# Case study: a three-helix minibinder against a bacterial Lon N-terminal domain-containing protein

The target was the Lon N-terminal domain-containing protein from Gemmataceae.

Target sequence: MSEDALRNFSGTARLFPLPNLVLFPHVVQGLHVFEPRYRQMTADALAGDGLIALVLLRADGDEAAARPALEPVACLGRIVWHERLADGRYNLRLQGLSRASIVAELETGRPYRTARVQLVPDAAPADLAALARLRRDLAAVVLPRFGDDSPARQQLQELFDGDRPLGQVCDILSYALPLPVELKQSLLAEPHADRRAAAIADTLRVSAARADRPFPPPFSSN

Starting minibinder sequence: MLDKFLREMFEMENNGKDKEEWKEVLKKLVEILEKAEKEVKDNKEELDIVKILKLHASIQLEFLQ

Predicted structure:
């Protein structure tokens, strides 16, 4: 379904800028939509192609500005569930579909931002043995962070043992692990799966090298 | 089919106000998702969504403990 949702993609995406949230392909994010402009965006998406691109606000920008600066790579997602509340607000579940590079913002007359985007496909080297080694190395760094009998570790083991390509494993980990938002954005912006795997592993090794301490600080505000 | 579980999760997520309440919310989310997993087992796309949501909730729960 995810790949089919993009078959007729127009190349134009509605932008949902957020200050501390990075979406990745394959994962599902819940959103509460209360602002009138984003209620309109949601209504337009539901009446049309069902697509919204989440994009991180730049850390060096003024978030209170009329048009705050955006990171150049967004995640295009599909509304997979919604509920319109009695007061016109929405609850949504948005499933990430693809990295999307913002090419140009468009003037549409709508109260929300719209952009021409280029979808950025996931990339992997041809060397399958190297990919398998990266997968094992990543598992060896990730799994020990979890207790031997923990449900999370069991599910992670299933993820690593399954048949998903390395890039998808990395995108799920990038979303699910409590990584700093700046790192999540750099992982979203990196189309090469081997580079994403290495960056995740390197981050976790550095955390372990200081490792009289647990895993990096747990809680990002969602 | 998946819709009812996604709504139930959203309602549960609104209950968390502090760290201890959030732990209880996450436990309930995992329970909801385990039930959903059984009900959607024959729909590969929905099962995939449920497994990813359950993994994320399970990681959060372990991290808060």
């Amino acid at each position: 379904m995810s790949e089919d949702a993009l078959r007729n993609f127009s190349g134009t995406a509605r932008l949902f800028p957020l200050p501390n949230l990075v979406l990745f392909p394959h994962v599902v994010q819940g959103l509460h939509v209360f602002e009138p402009r984003y209620r309109q965006m949601t209504a337009d998406a539901l009446a049309g192609d069902g697509l919204i691109a989440l994009v991180l606000l730049r850390a060096d920008g003024d978030e209170a500005a009329a048009r705050p600066a955006l990171e150049p790579v967004a995640c295009l997602g599909r509304i997979v569930w919604h509920e319109r509340l009695a007061d016109g607000r929405y609850n949504l579940r948005l499933q990430g579909l693809s990295r999307a590079s913002i090419v140009a913002e468009l003037e549409t007359g709508r109260p929300y931002r719209t952009a021409r985007v280029q979808l950025v496909p996931d990339a992997a080297p041809a060397d399958l043995a190297a990919l398998a080694r990266l997968r094992r190395d990543l598992a060896a760094v990730v799994l020990p962070r979890f207790g031997d009998d923990s449900p999370a570790r069991q599910q992670l083991q299933e993820l690593f043992d399954g048949d998903r390509p390395l890039g998808q494993v990395c995108d799920i980990l990038s979303y699910a692990l409590p990584l700093p938002v700046e790192l999540k954005q750099s992982l979203l912006a990196e189309p090469h799966a081997d580079r994403r795997a290495a960056a995740i592993a390197d981050t976790l090794r550095v955390s372990a090298a200081r490792a009289d301490r647990p895993f990096p600080p747990p809680f990002s505000s969602n | 089919m998946l819709d009812k579980f996604l709504r139930e999760m959203f309602e549960m997520e609104n209950n968390g106000k502090d760290k201890e309440e959030w732990k209880e919310v996450l436990k309930k989310l995992v329970e909801i998702l385990e039930k959903a997993e059984k009900e959607v087992k024959d729909n590969k796309e929905e099962l995939d969504i449920v497994k990813i949501l359950k993994l994320h909730a399970s990681i959060q729960l372990e991290f808060l403990q």

All structures and binding effects described here were computed, not measured; plausible as they may be, they remain predictions.

1. Binding to the target under R7L and L53E together was predicted to be preserved. Residue 7 sits on helix 1, where Arg7 had lain against the target's Trp81; Leu7 did the same. Residue 53 is on helix 3. Leu53 had touched the target's Val28, whereas Glu53 gave up that nonpolar contact and hydrogen-bonded to the target's Tyr175. The binder's Phe10 also lost its contacts with Trp81 and Arg93. One polar contact replacing one nonpolar contact may have left the balance roughly even. The starting design remained the running best.

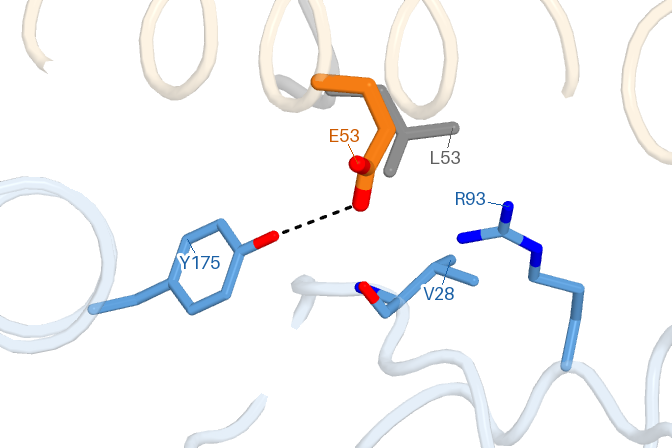
Close-up of L53E, with the old side chain in gray, the new one in orange and the target's Val28, Arg93 and Tyr175 in blue. Dashes in these pictures mark polar contacts in a single prediction; some don't hold up in repeat predictions, and the text doesn't count them.

2. The mutant containing H56Y and F63L was predicted to bind the target with unchanged tightness. Both residues lie on helix 3. His56 had rested against the target's Tyr175 and Ala176, and Tyr56 kept both contacts, as one aromatic ring replaced another. Phe63 had reached the target's Pro178 and Phe215; the smaller Leu63 kept only Pro178. Elsewhere, the binder's Arg7 met Glu83 and its Gln60 hydrogen-bonded to the backbone of Ala176, which may have offset the loss. Neither swap was carried forward.

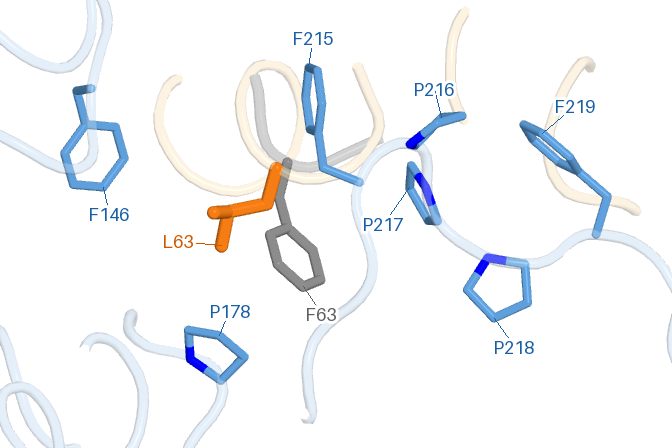
Close-up of F63L beside the target's Phe146, Pro178 and Phe215 to Phe219.

3. Computed for F10I with D48S: unaltered binding to the target. On helix 1, Phe10 had covered the target's Gly30, Leu31, Trp81, Asn91 and Arg93. Ile10, being smaller, lost the two loop residues but held the other three. On helix 3, Asp48 had formed a salt bridge with the target's Arg164; uncharged Ser48 still hydrogen-bonded to it. The contacts that survived were probably enough to maintain the predicted affinity. The running best did not change.

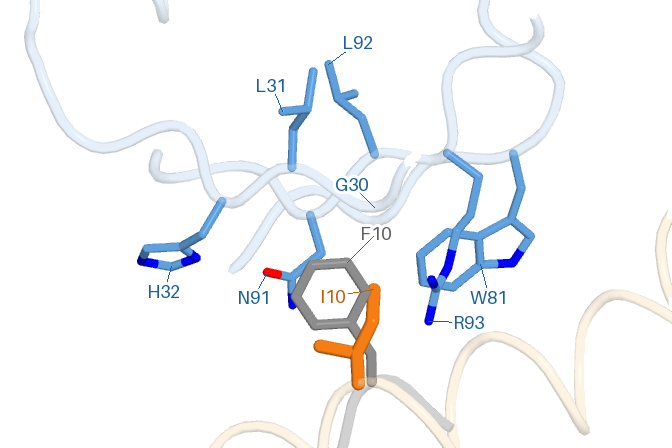
Close-up of F10I beside the target's Gly30, Leu31, Trp81, Asn91 and Arg93.

4. Binding to the target under H56M and I59W together was predicted to be severely impaired. Both positions are on helix 3. Met56 kept His56's contacts with the target's Tyr175 and Ala176. Ile59 had nestled among Phe146, Leu156 and Ala176; Trp59 touched all three, added Ala152 and Leu173, and hydrogen-bonded to the backbone of Ala152. Yet the binder's Phe10, Ile52 and Lys54 each lost a contact. Tryptophan is much larger than isoleucine, so crowding is a possible cause, but the added contacts do not themselves explain the drop, and the pair was not separated. Both swaps were dropped.

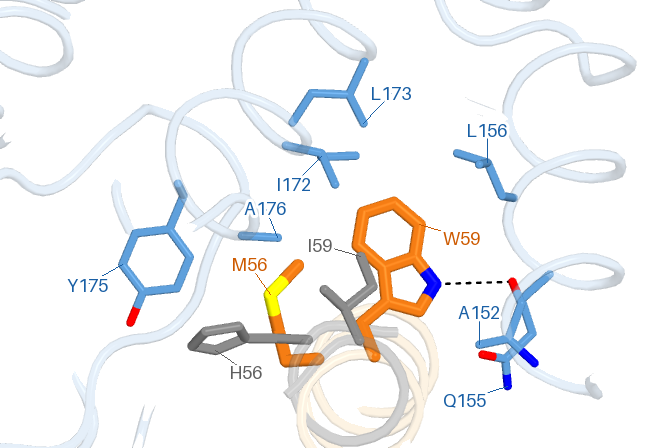
Close-up of I59W and H56M beside the target's Ala152, Leu156, Leu173, Tyr175 and Ala176.

5. The mutant containing F63L alone was predicted to bind the target with unchanged tightness. Near the end of helix 3, Leu63 kept the contact with the target's Pro178 and lost the one with Phe215, just as it had beside H56Y. A smaller nonpolar side chain seemed sufficient here, and the aromatic contact with Phe215 appeared to contribute little. The running best still carried Phe63.

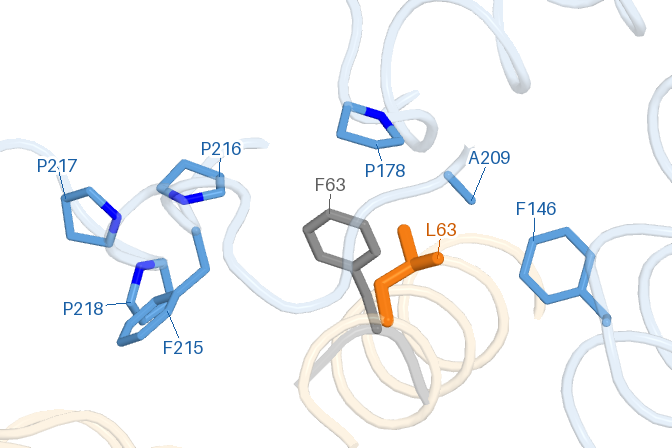
Close-up of F63L beside the target's Phe146, Pro178 and Phe215.

6. Computed for R7V with L55K: much weaker binding to the target. On helix 1, Val7 still touched the target's Trp81, as Arg7 had. On helix 3, Leu55 had lain against Gln155 and Leu156, with its backbone hydrogen-bonded to Gln155. Lys55 lost that hydrogen bond and the Leu156 contact, gaining Leu159 and a salt bridge with Glu158. The binder's Ile52 also lost His26 and Ile172. Putting a charge where a nonpolar side chain had met Leu156 is a likely reason, though R7V was never tested apart from it. Neither swap was kept.

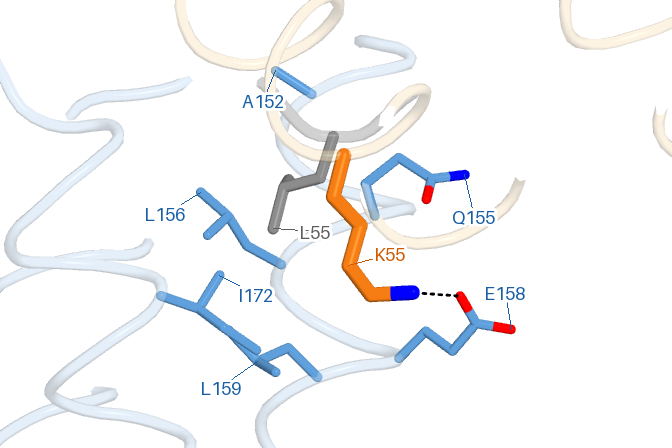
Close-up of L55K beside the target's Gln155, Leu156, Glu158 and Leu159.

7. Binding to the target under R7K and F63L together was predicted to be preserved. Lys7, on helix 1, stayed against the target's Trp81 and formed a salt bridge with Glu83 that Arg7 had not made. Leu63, on helix 3, again kept Pro178 and lost Phe215. The new charge pair brought no visible benefit, perhaps because it was worth little at this position. The running best stood.

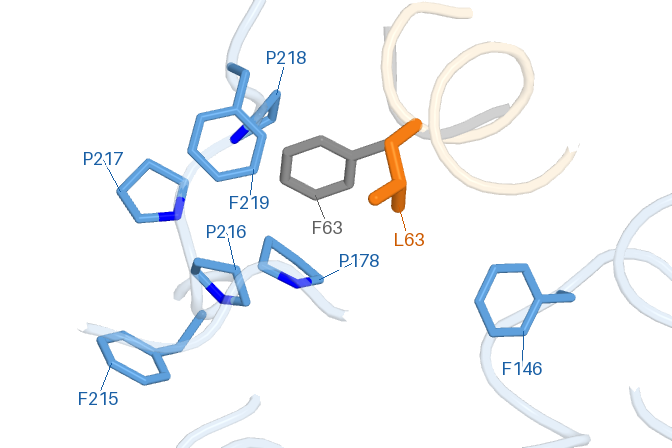
Close-up of F63L, made alongside R7K, beside the target's Phe146, Pro178 and Phe215.

8. The mutant containing W22M was predicted to bind the target with unchanged tightness. Trp22, on helix 2, had touched the target's Phe219; Met22 touched the neighboring Pro218 instead. The binder's Glu13 picked up Phe219, and its Gln60 reached Pro218. One nonpolar side chain thus stood in for another, which may be why the large ring was not missed. Trp22 stayed in the running best.

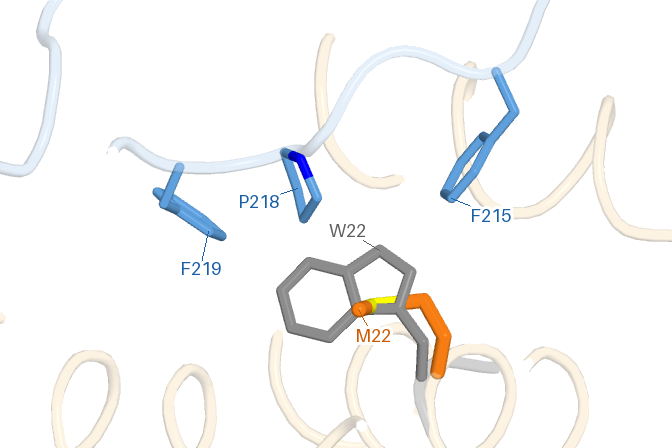
Close-up of W22M beside the target's Phe215, Pro218 and Phe219.

9. Computed for E45T with F63V: unaltered binding to the target. Glu45, on helix 3, had touched the target's Met1 and formed a salt bridge with Arg78; Thr45 made no lasting contact with the target. Val63 kept Pro178 but not Phe215. The contacts at these two positions therefore seemed to add little to the predicted affinity. Both swaps were left behind.

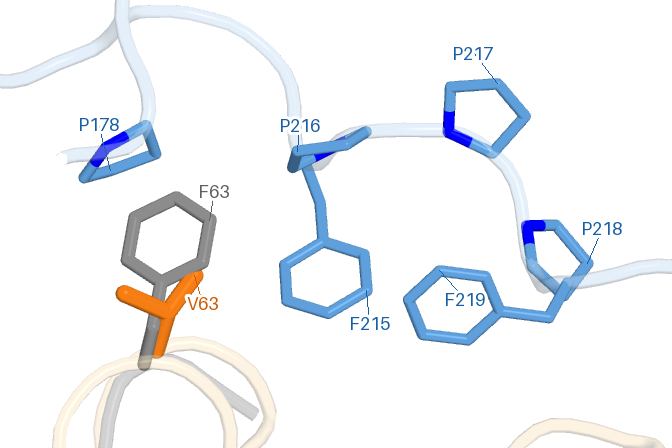
Close-up of F63V beside the target's Pro178, Phe215 and Phe219.

10. Binding to the target under F10V and I49V together was predicted to be preserved. On helix 1, Val10 kept Phe10's contact with the target's Trp81 and gained Phe219, but lost Gly30, Leu31, Asn91 and Arg93. On helix 3, Val49 kept Ile49's contact with Val28 and lost Gln95. The backbone hydrogen bond from the binder's Asp3 to Trp81 also disappeared. Both new residues were smaller but still nonpolar, which may have been enough. The running best was unchanged.

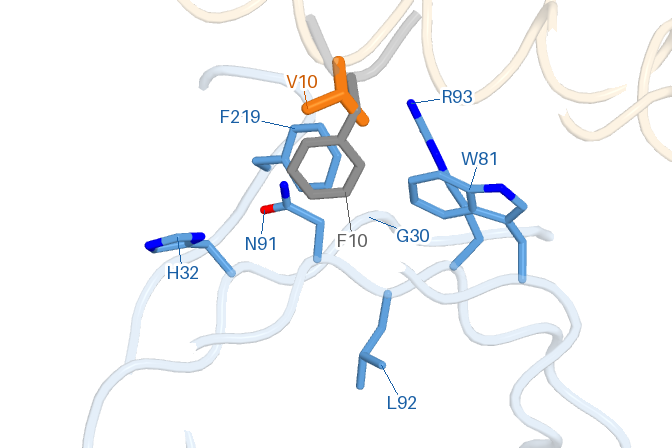
Close-up of F10V beside the target's Gly30, Trp81, Asn91, Arg93 and Phe219.

11. The mutant containing R7K and F63G was predicted to bind the target with unchanged tightness. Lys7 again touched the target's Trp81 and paired with Glu83. Gly63, which has no side chain beyond a hydrogen, lost both Pro178 and Phe215. That loss suggests position 63 carried little of the predicted affinity, although R7K could have masked a small cost. Neither swap was carried forward.

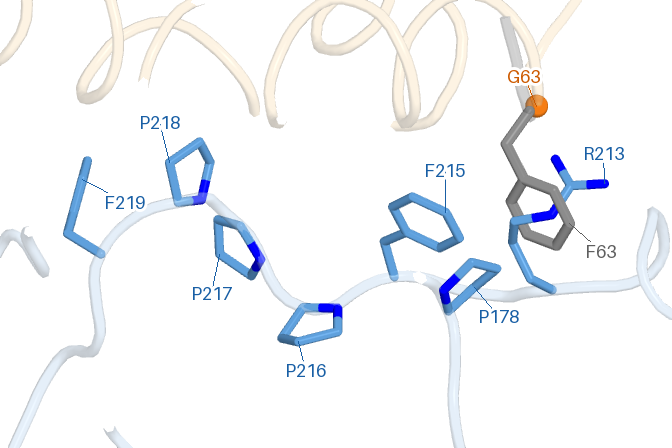
Close-up of F63G beside the target's Pro178 and Phe215.

12. Computed for L55Q with E62P: weaker binding to the target. Both positions are on helix 3. Leu55 had held Gln155 and Leu156; polar Gln55 touched only Leu159, and the backbone hydrogen bond to Gln155 was gone. Glu62 had touched Phe146 and hydrogen-bonded to Ser150 and to the backbone of Gly147; Pro62 kept Phe146 and added Ala152, but lost both hydrogen bonds. Loss of nonpolar character at 55 and of hydrogen bonding at 62 may both have contributed; the pair does not reveal their shares. The running best kept Leu55 and Glu62.

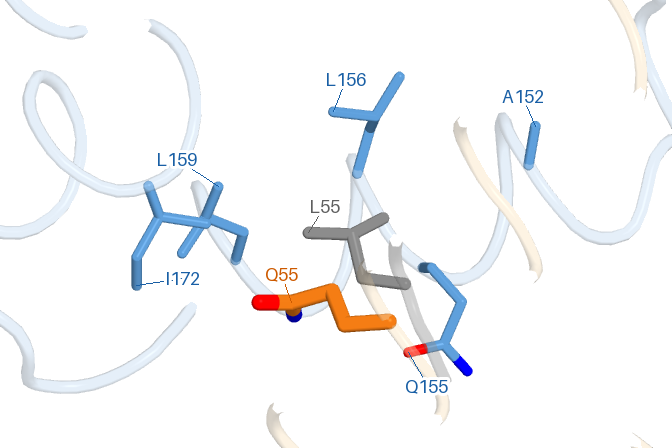
Close-up of L55Q beside the target's Ala152, Gln155, Leu156 and Leu159.

13. Binding to the target under R7E was predicted to be preserved. On helix 1, Glu7 still lay against the target's Trp81, as Arg7 had, although its negative charge now sat close to that of Glu83. Such a pairing would normally be unfavorable, so the charge at this position probably counted for little. Arg7 remained in the running best.

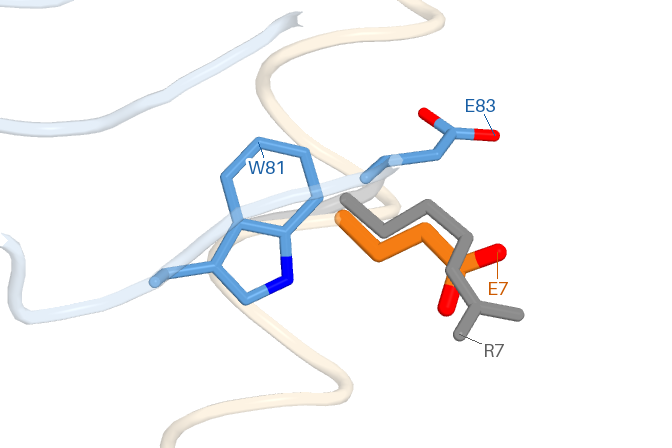
Close-up of R7E beside the target's Trp81 and Glu83.

14. The mutant containing E45A and F63L was predicted to bind the target with unchanged tightness. Ala45, on helix 3, kept Glu45's contact with the target's Met1 but could not form the salt bridge with Arg78. Leu63 kept Pro178, gained Phe146 and lost Phe215, while the binder's Ile59 lost Ala176. The salt bridge with Arg78 again appeared dispensable. Neither swap entered the running best.

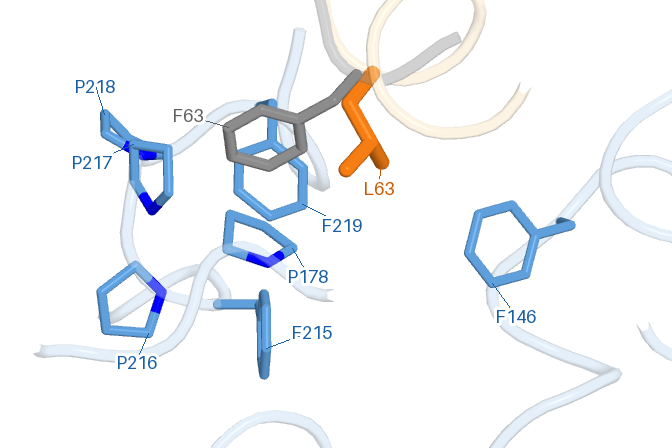
Close-up of F63L, made alongside E45A, beside the target's Phe146, Pro178 and Phe215.

15. Computed for F63V alone: unaltered binding to the target. On helix 3, Val63 touched both Pro178 and Phe215, as Phe63 had. With the nonpolar contacts retained by a smaller side chain, an even result is unsurprising. The running best still had Phe63.

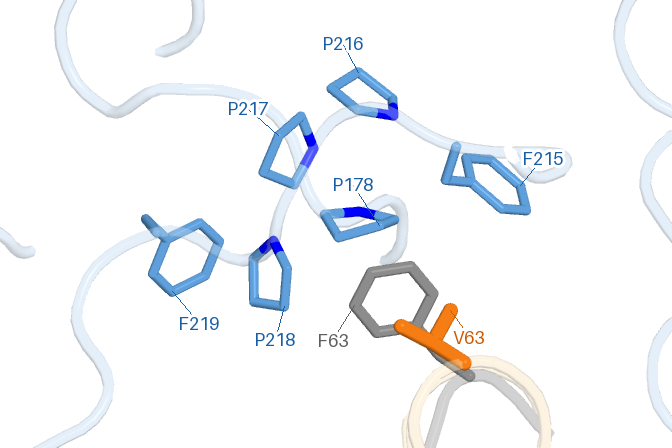
Close-up of F63V beside the target's Pro178 and Phe215.

16. Binding to the target under F10Q and E62Y together was predicted to be improved. On helix 1, Gln10 kept Phe10's contacts with the target's Trp81 and Asn91, and replaced its contact with Arg93 by a hydrogen bond; Gly30 and Leu31 were lost. On helix 3, Tyr62 kept Phe146 and the hydrogen bond to the backbone of Gly147, and touched Ser150 without the hydrogen bond Glu62 had made. Tyrosine can offer both an aromatic surface and a polar group, which may suit this mixed site, but the gain cannot be assigned to either swap. Both were carried forward, giving a new running best.

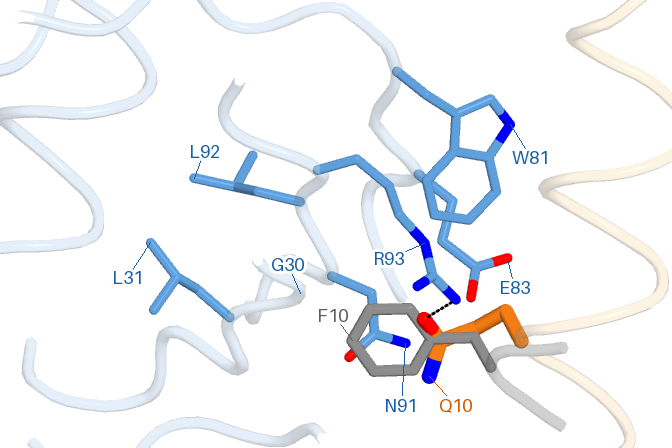
Close-up of F10Q beside the target's Gly30, Leu31, Trp81, Asn91 and Arg93.

17. The mutant containing L6F, built on Gln10 and Tyr62, was predicted to bind the target more tightly. On helix 1, Leu6 had touched the target's Trp81 and Arg93; Phe6 kept both and added Val80. The binder's Ile49 lost its contact with Gln95. The larger aromatic side chain probably helped by covering more of the target's surface. As the only swap made, L6F could be credited with the gain, and it joined the running best.

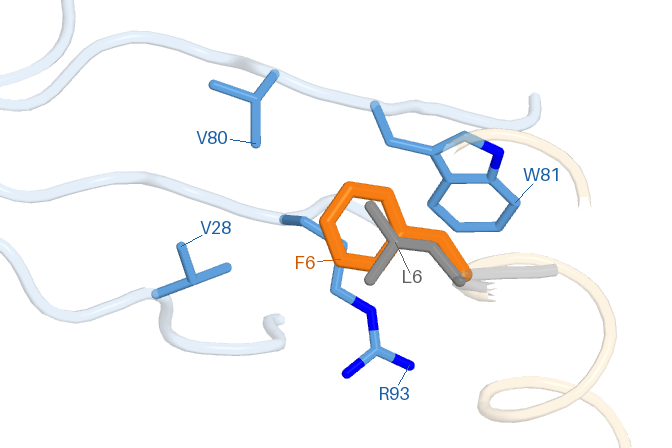
Close-up of L6F beside the target's Val28, Val80, Trp81 and Arg93.

The overall best design carried L6F, F10Q and E62Y, and was predicted to bind more tightly than the starting design.

Final minibinder sequence: MLDKFFREMQEMENNGKDKEEWKEVLKKLVEILEKAEKEVKDNKEELDIVKILKLHASIQLYFLQ

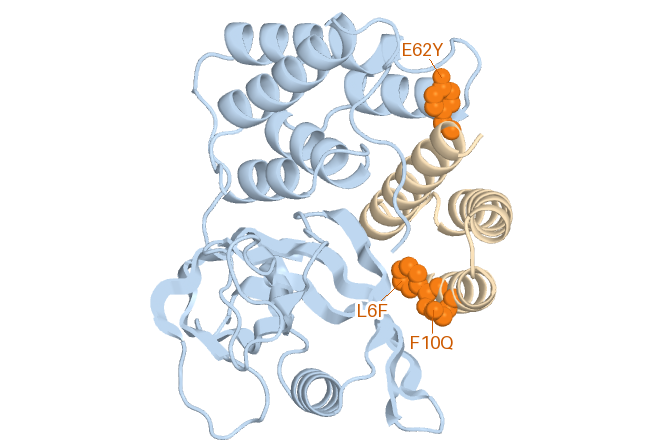
The whole final complex, with the target in pale blue, the binder in pale orange and the side chains that differ from the start as orange spheres.

**What this target wants from a binder**

The predictions favor two helices working together. Helix 1 should cover the target's Trp81 and Arg93. Position 6 has the clearest lesson: a large aromatic side chain was favored over leucine. Position 10 accepted isoleucine, valine or glutamine, so phenylalanine was not essential there; glutamine was part of an improved pair, but its own effect is unknown. Position 7 tolerated leucine, lysine and glutamate, so adjusting its charge promised little.

On helix 3, position 55 is best kept as leucine, facing Gln155 and Leu156: both polar replacements accompanied weaker predicted binding, though each came with another swap. Position 62 appears to suit a side chain that reaches Phe146 and hydrogen-bonds to the backbone of Gly147. Tyrosine did both in an improved pair, while proline, which could not form that bond, appeared in a weakened one. At position 59, isoleucine is the safer choice, since tryptophan appeared in a much weaker pair.

Positions 22, 45 and 63 tolerated smaller side chains, so they offer room for change rather than obvious gains. Asp3, Glu13, Ile52 and Ser58 also met the target, but were never varied, so their importance remains open. Above all, the predictions favor a fitting nonpolar or aromatic contact over an extra salt bridge: new charge pairs at positions 7 and 55 brought no predicted gain.